The target is a DUF3343 domain-containing protein from Sporomusaceae.

Target sequence: MPYWVITFPSVYQAYRAEKLLLQAGLPGKLIAVPRQLSGSCEGLALRLESEETARQAVECLKQAGVPLLKEAFSIAK

Starting nanobody, numbered sequentially along the chain: QVQLQESGGGLVQPGGSLRLSCAASGSISNIILMGWYRQTPGNQRELVATILSSGSIIYADSLKGRFTISRENAENTVYLQMNSLKPEDTAIYYCKYLLLLSPDVLVSYWGQGTQVTVSS

This is the structural model for those sequences.
Amino acid sequence: MPYWVITFPSVYQAYRAEKLLLQAGLPGKLIAVPRQLSGSCEGLALRLESEETARQAVECLKQAGVPLLKEAFSIAK
Amino acid sequence: QVQLQESGGGLVQPGGSLRLSCAASGSISNIILMGWYRQTPGNQRELVATILSSGSIIYADSLKGRFTISRENAENTVYLQMNSLKPEDTAIYYCKYLLLLSPDVLVSYWGQGTQVTVSS
């Protein structure tokens, strides 16, 4: 089953996003950026378990002014 | 400062319905989300439903289809329609607003809670 990942321009923004999403009822898990991703990303990403929660998380983060590097996308397990 | 007024709780029979209301007043700024949580003694507050400023809605998986969150156009009032109530829905229901007061400053406001009791 795939999981969904959001990436950030810095570790600070990844932690900020985790705290915000916890308050919103959308807790994501901080993980190392998956090796399937091409390009240079910061070392942390947020993992979410469904497309719906990932989409809602992106909306919430954008509304709160949290900058994103890559918006939610799926990673095959 | 923001004040939240909850109403609509009470005693209901299994299978019944209740509609909770949460009216917000005071200095209301950029709302990120509004929502409902519930709590039973000895447990942490659990999500029931939230509505994002965009209109997107998040429900707890177990409550999907029985509960509906909605809001007024002015975004000063959020509602929770609870249908097909079960004894396990008995809890104190809290409303929550999350506001962005300034860049990087998020503040949560909680209501005092309203008791919902579903008699077996």

All structures and binding changes here are computed predictions, not measurements.

Could L33→T, at a CDR1 leucine resting on the target's A24, cost the binder some of its grip? No, the predicted grip stays about as before, so the starting design remains the baseline, the best so far. Threonine still touches A24, and the binder's L98 joins it, while Y37, L52 and S108 lose contacts. A smaller side chain seems acceptable here.

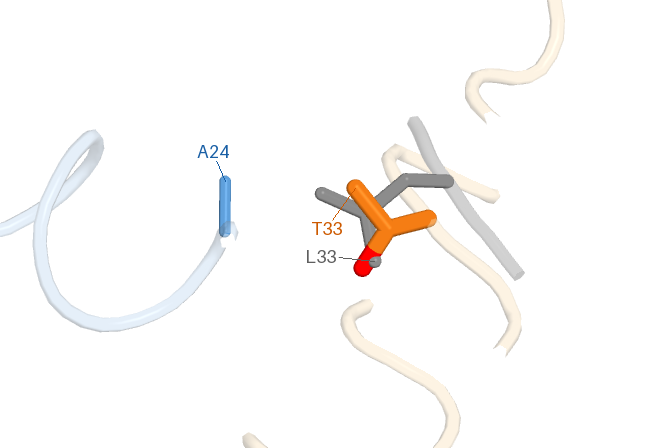
L33→T beside the target's A24, with the old side chain gray, the new one orange and target residues blue. These views use one predicted model apiece and draw its polar contacts as dashes; the discussion ignores those that don't recur across predictions.

Is a variant with L33→G and L52→E, replacing leucines that touch the target's A24 and C60, an improvement? No, it is predicted to be a large step backward, with no reliable placement on the target. Glycine removes a side chain and glutamate brings charge to a nonpolar contact, so either could be responsible.

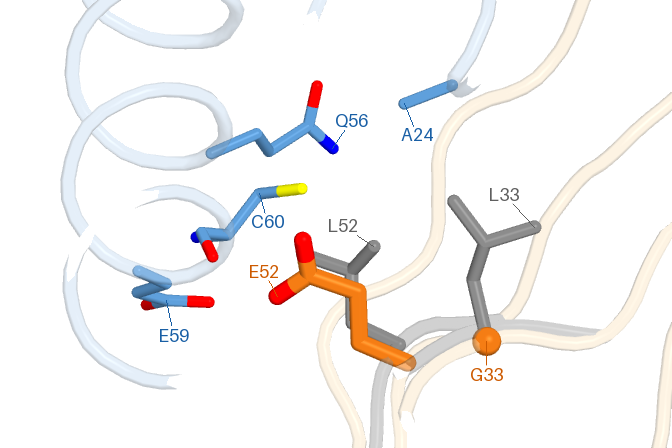
L33→G and L52→E overlaid on the baseline pose, near the target's A24, Q56, E59 and C60.

In CDR2, S56 hydrogen-bonds to the target's E59 and I58 lies against its L26. Do S56→Q and I58→Q bring stronger binding? No, predicted binding weakens sharply, and the binder's position becomes uncertain. Glutamine may be too long for the first contact or too polar for the second.

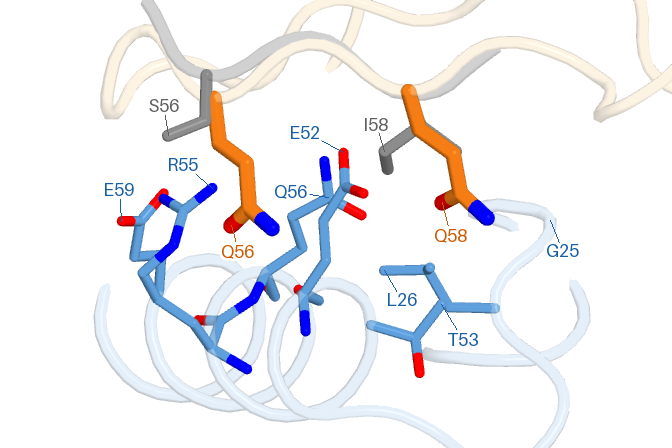
S56→Q and I58→Q overlaid on the baseline pose, near the target's L26, Q56 and E59.

The binder's I57 makes a backbone hydrogen bond to the target's Q56, and L98 leans on its Q23. Do I57→L and L98→P make a weaker binder? Yes, a much weaker one is predicted, with no dependable pose. Proline may distort the base of CDR3, though its effect is not tested alone.

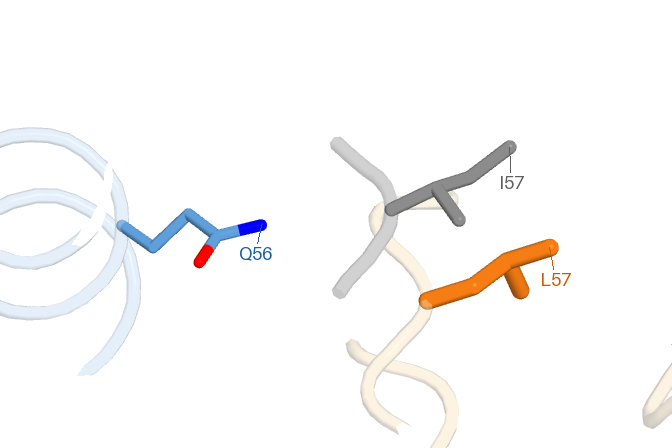
I57→L beside the target's Q56.

Could L52→V and K96→E loosen the grip, given that L52 touches the target's C60 and K96 hydrogen-bonds to the backbone of its Q23? Yes, the modelled grip loosens greatly, and no convincing complex emerges. Valine has less reach, and glutamate cannot donate a hydrogen bond to a backbone carbonyl as lysine can. Either might matter.

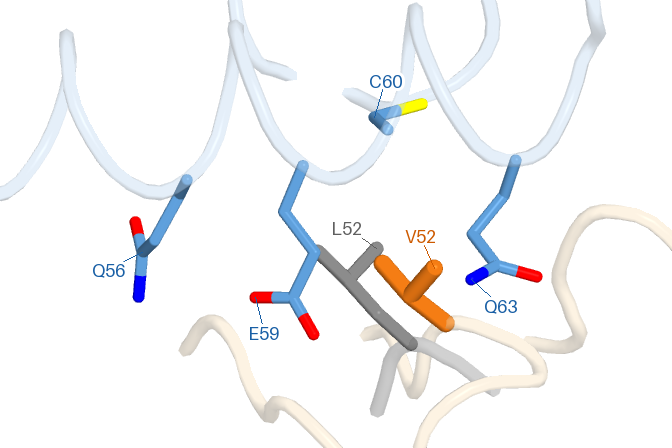
L52→V near the target's Q56, E59, C60 and Q63.

Do I32→F and L52→F, at residues touching the target's A64 and C60, improve on the baseline? No, the prediction is far worse and leaves the binding position unresolved. Two rings directed at neighboring turns of one helix may crowd each other, which does not rule out either singly.

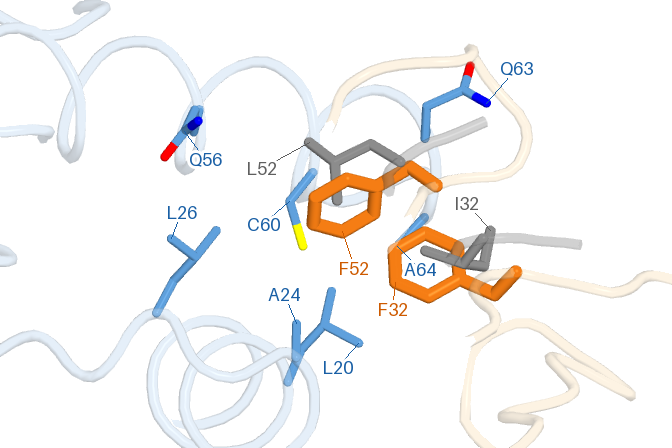
I32→F and L52→F near the target's L20, C60, Q63 and A64.

In CDR3, D104 forms a salt bridge with the target's R16, and S108 hydrogen-bonds to its Q23. Do D104→N and S108→D strengthen binding? No, predicted binding roughly matches the baseline, which is kept. N104 hydrogen-bonds to R16 and D108 to Q23, suggesting that the salt bridge is dispensable when polar contacts remain.

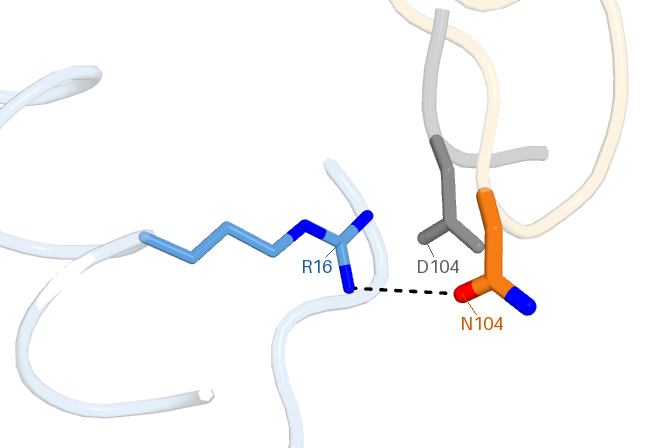
D104→N beside the target's R16.

Might I58→T and L100→E, at residues packed against the target's L26 and A64, make this a weaker binder? Yes, far weaker by prediction, with no trustworthy pose. Both swaps put polar groups against nonpolar partners, which probably makes shedding water on binding more costly.

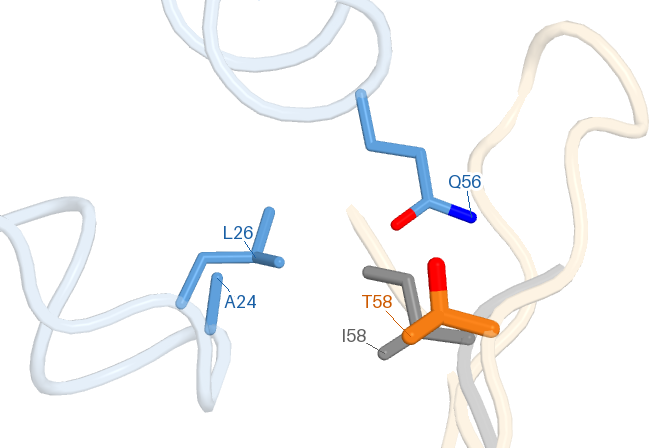
I58→T overlaid on the baseline pose, near the target's A24, L26 and Q56.

Could I32→R and L33→F, at the CDR1 contacts with the target's A64 and A24, cost some grip? Yes, the predicted loss is large, and the binder finds no settled position. Charge beside one alanine or bulk beside the other could explain it.

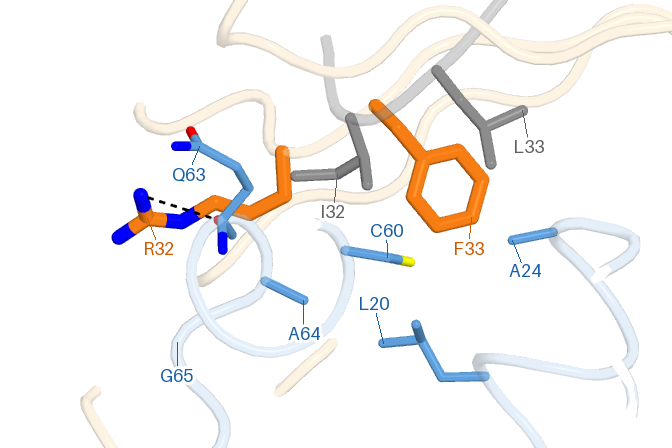
I32→R and L33→F near the target's L20, A24, C60, Q63 and A64.

Is a variant with I32→W and I57→T an improvement, where I32 touches the target's A64 and the I57 backbone bonds to its Q56? Yes, it is a predicted improvement and becomes the baseline. W32 spreads across the target's L20, C60, Q63 and A64 and hydrogen-bonds to the C60 backbone. T57 keeps the bond to Q56, and the binder's L52 gains contact with E59, although D104, L106 and S108 lose contacts. The broad indole ring, bridging two helices, is the likelier contributor, but the swaps arrive together.

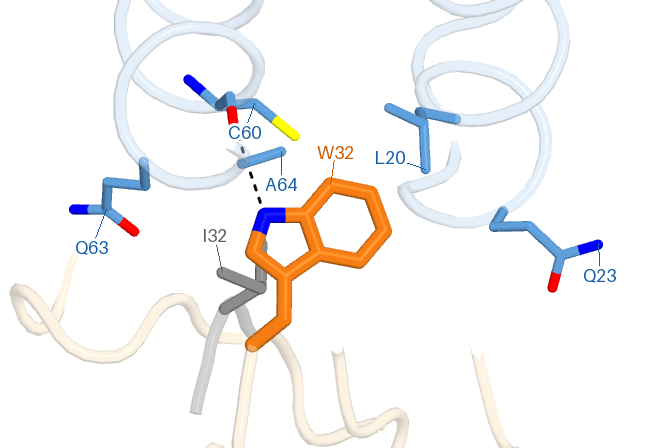
I32→W among the target's L20, Q23, C60, Q63 and A64.

The binder's T50 touches the target's A24 and hydrogen-bonds to its backbone, while L100 rests on A64. Do T50→V and L100→I bring stronger binding? Yes, much stronger binding is predicted, and both enter the baseline. V50 has no persistent target contact, but I100 reaches L20 as well as A64. The binder's W32 and Y37 now touch A24, and Y37 bonds to its backbone, while S54 and T57 lose hydrogen bonds. Closer nonpolar packing may outweigh those losses, though neither swap can be credited alone.

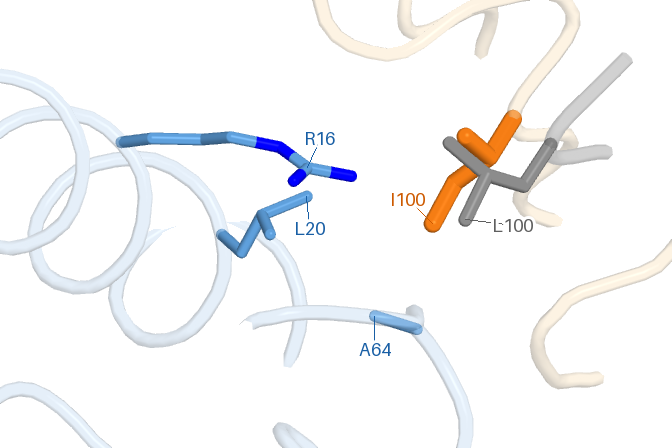
L100→I near the target's R16, L20 and A64.

Do S53→L and Y59→T weaken the binder, whose S53 hydrogen-bonds to the target's Q63 and whose Y59 backbone bonds to Q56? Yes, predicted binding is much weaker. L53 only grazes Q63, T59 has no lasting contact, and the binder's W32 and Y37 leave A24. New polar contacts elsewhere, including a salt bridge from the binder's K64 to the target's E52, apparently cannot compensate.

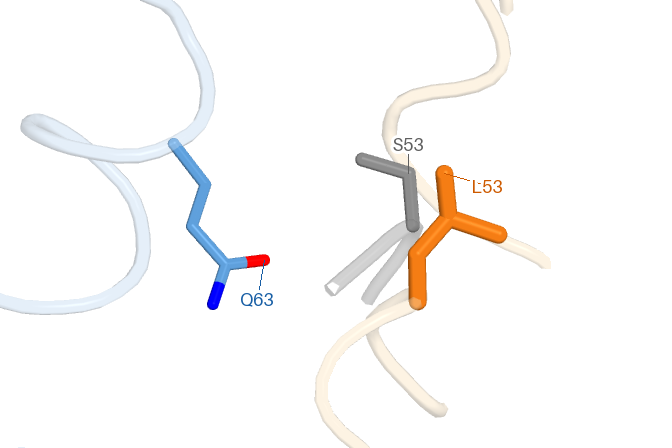
S53→L beside the target's Q63.

Could L33→Y alone, at the contact with the target's A24, loosen the grip? Yes, the computed grip loosens severely, and no reliable pose remains. Since threonine was tolerated earlier, tyrosine is probably too large for this space.

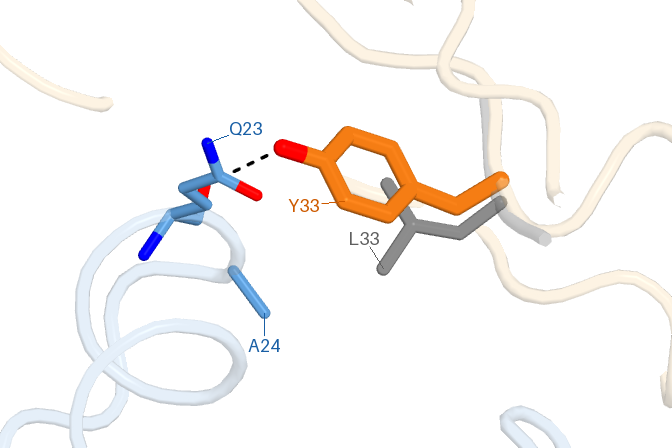
L33→Y beside the target's Q23 and A24.

Is W32→I, returning to the original residue where tryptophan covers the target's L20, A24, C60, Q63 and A64, an improvement? No, it is a major predicted setback, with the binder's placement in doubt. This single swap shows that the baseline depends on W32, probably because isoleucine can neither span that surface nor make the side-chain hydrogen bond to C60.

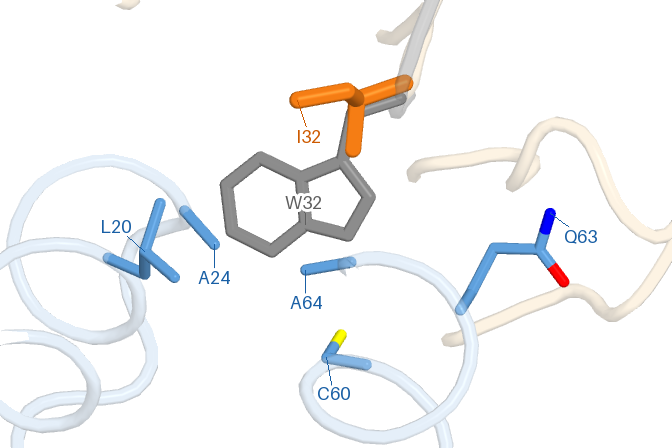
W32→I overlaid on the baseline pose, near the target's L20, A24, C60, Q63 and A64.

Does L106→W, at a CDR3 leucine lying on the target's L20 and Q23, bring stronger binding? No, predicted binding falls steeply. W106 touches K19 and L20 instead. The binder's Y37 shifts its hydrogen bond from A24 to Q23, and its L47 loses the target's L26. The large ring seems to nudge the binder out of its better seating.

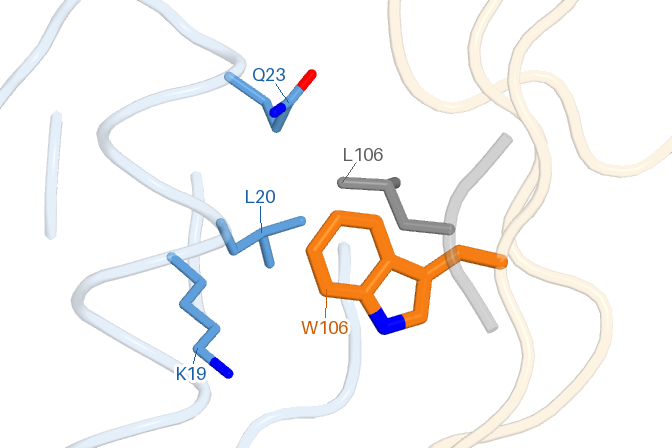
L106→W near the target's K19, L20 and Q23.

Might L33→F by itself, again at the contact with the target's A24, make a weaker binder? Yes, a far weaker one is predicted. F33 touches both Q23 and A24, but the binder's W32 loses A24, L47 loses L26 and I100 loses L20. As with tyrosine, the ring probably needs more room than is available.

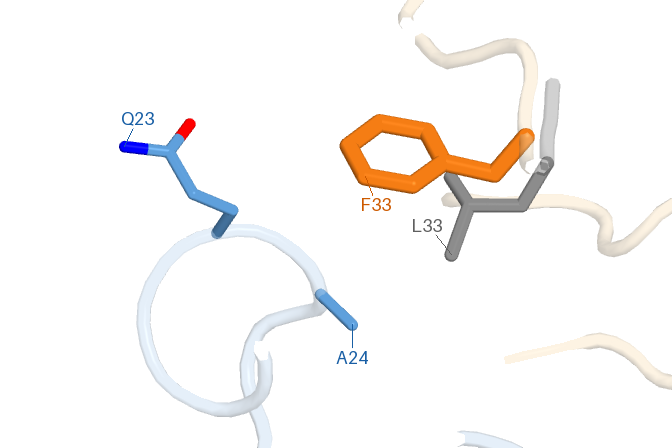
L33→F beside the target's Q23 and A24.

Could W32→I with T57→K cost some grip, when W32 bridges the target's helices and T57 has no regular contact? Yes, the predicted grip is far looser, with no credible pose. Losing tryptophan was already enough to do this, so little can be learned about lysine.

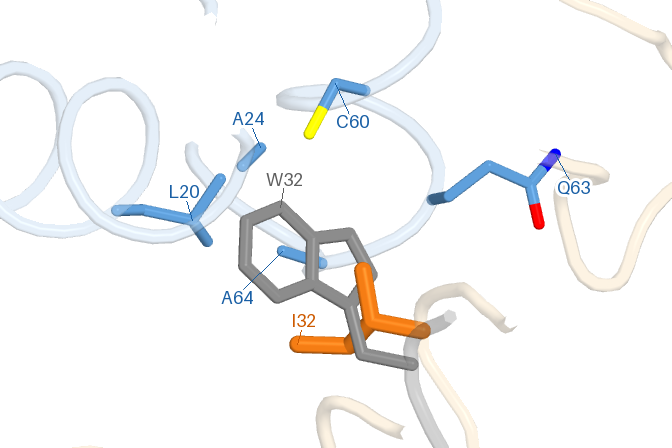
W32→I near the target's L20, A24, C60, Q63 and A64.

Is L98→F, at the CDR3 residue resting on the target's Q23, an improvement? Yes, predicted binding improves, and this variant becomes the baseline. F98 covers Q23 and A24, and the binder's S54 gains hydrogen bonds to E59 and Q63. Its W32 and L33 give up A24, and L47 leaves L26. Position 98 seems to offer a ring better access to this helix end than position 33 does.

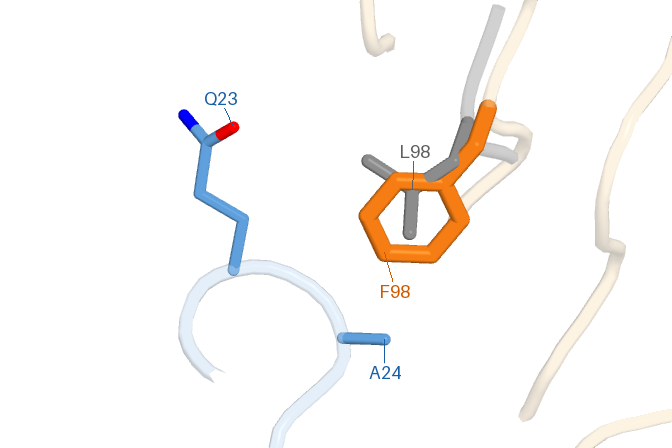
L98→F beside the target's Q23 and A24.

Does S54→E, replacing a serine that hydrogen-bonds to the target's E59 and Q63, strengthen binding? No, predicted binding weakens, and the baseline stands. E54 touches Q63 but places a negative charge near E59, and the binder's S56 loses its bond to that residue. Repulsion and lost hydrogen bonds are the likely causes.

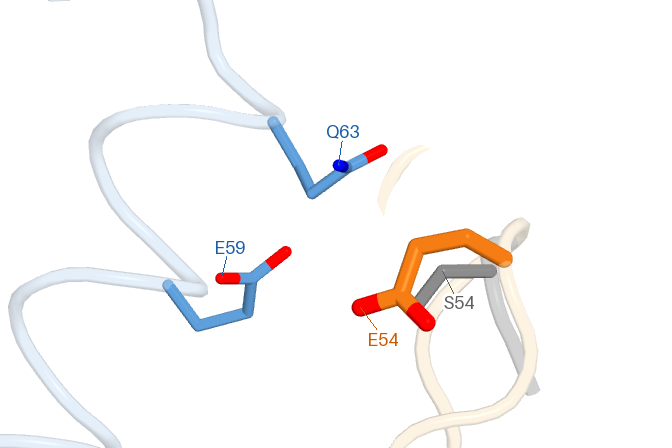
S54→E beside the target's E59 and Q63.

The best design overall carries I32→W, T50→V, I57→T, L98→F and L100→I. It has a confidently modelled interface and is predicted to bind far better than the start.

Final sequence: QVQLQESGGGLVQPGGSLRLSCAASGSISNIWLMGWYRQTPGNQRELVAVILSSGSTIYADSLKGRFTISRENAENTVYLQMNSLKPEDTAIYYCKYFLILSPDVLVSYWGQGTQVTVSS

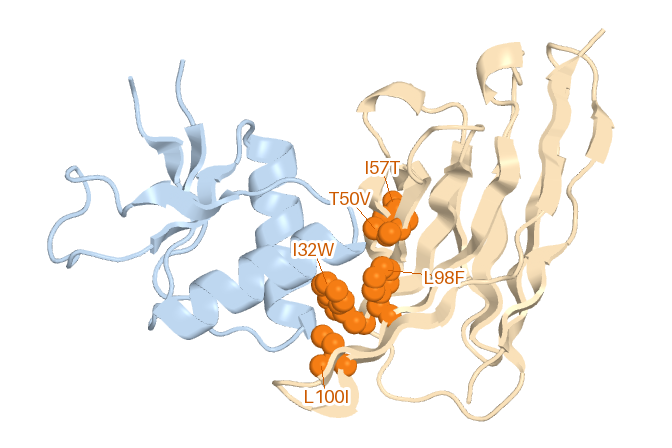
The final complex, with the target pale blue, the binder pale orange and side chains that differ from the start as orange spheres.

What does this target want from a binder? The predictions favor nonpolar coverage of the target's L20, A24, C60 and A64. On the binder, that means tryptophan at 32 to bridge the helices and phenylalanine at 98 over Q23 and A24, with Y37 bonding to the A24 backbone. Aliphatic residues at 52, 58, 100 and 106 complete the packing, and V50 with I100 is favored as a pair. Serines at 53, 54 and 56 supply short hydrogen-bonding groups for the target's E59 and Q63, whereas a salt bridge to its R16 appears optional.

The predictions argue against aromatic rings at binder position 33, tryptophan at 106, glutamate at 54 and a return to isoleucine at 32. Charged or polar replacements at 32, 52, 58 and 100 also look unfavorable, although that evidence comes only from paired swaps.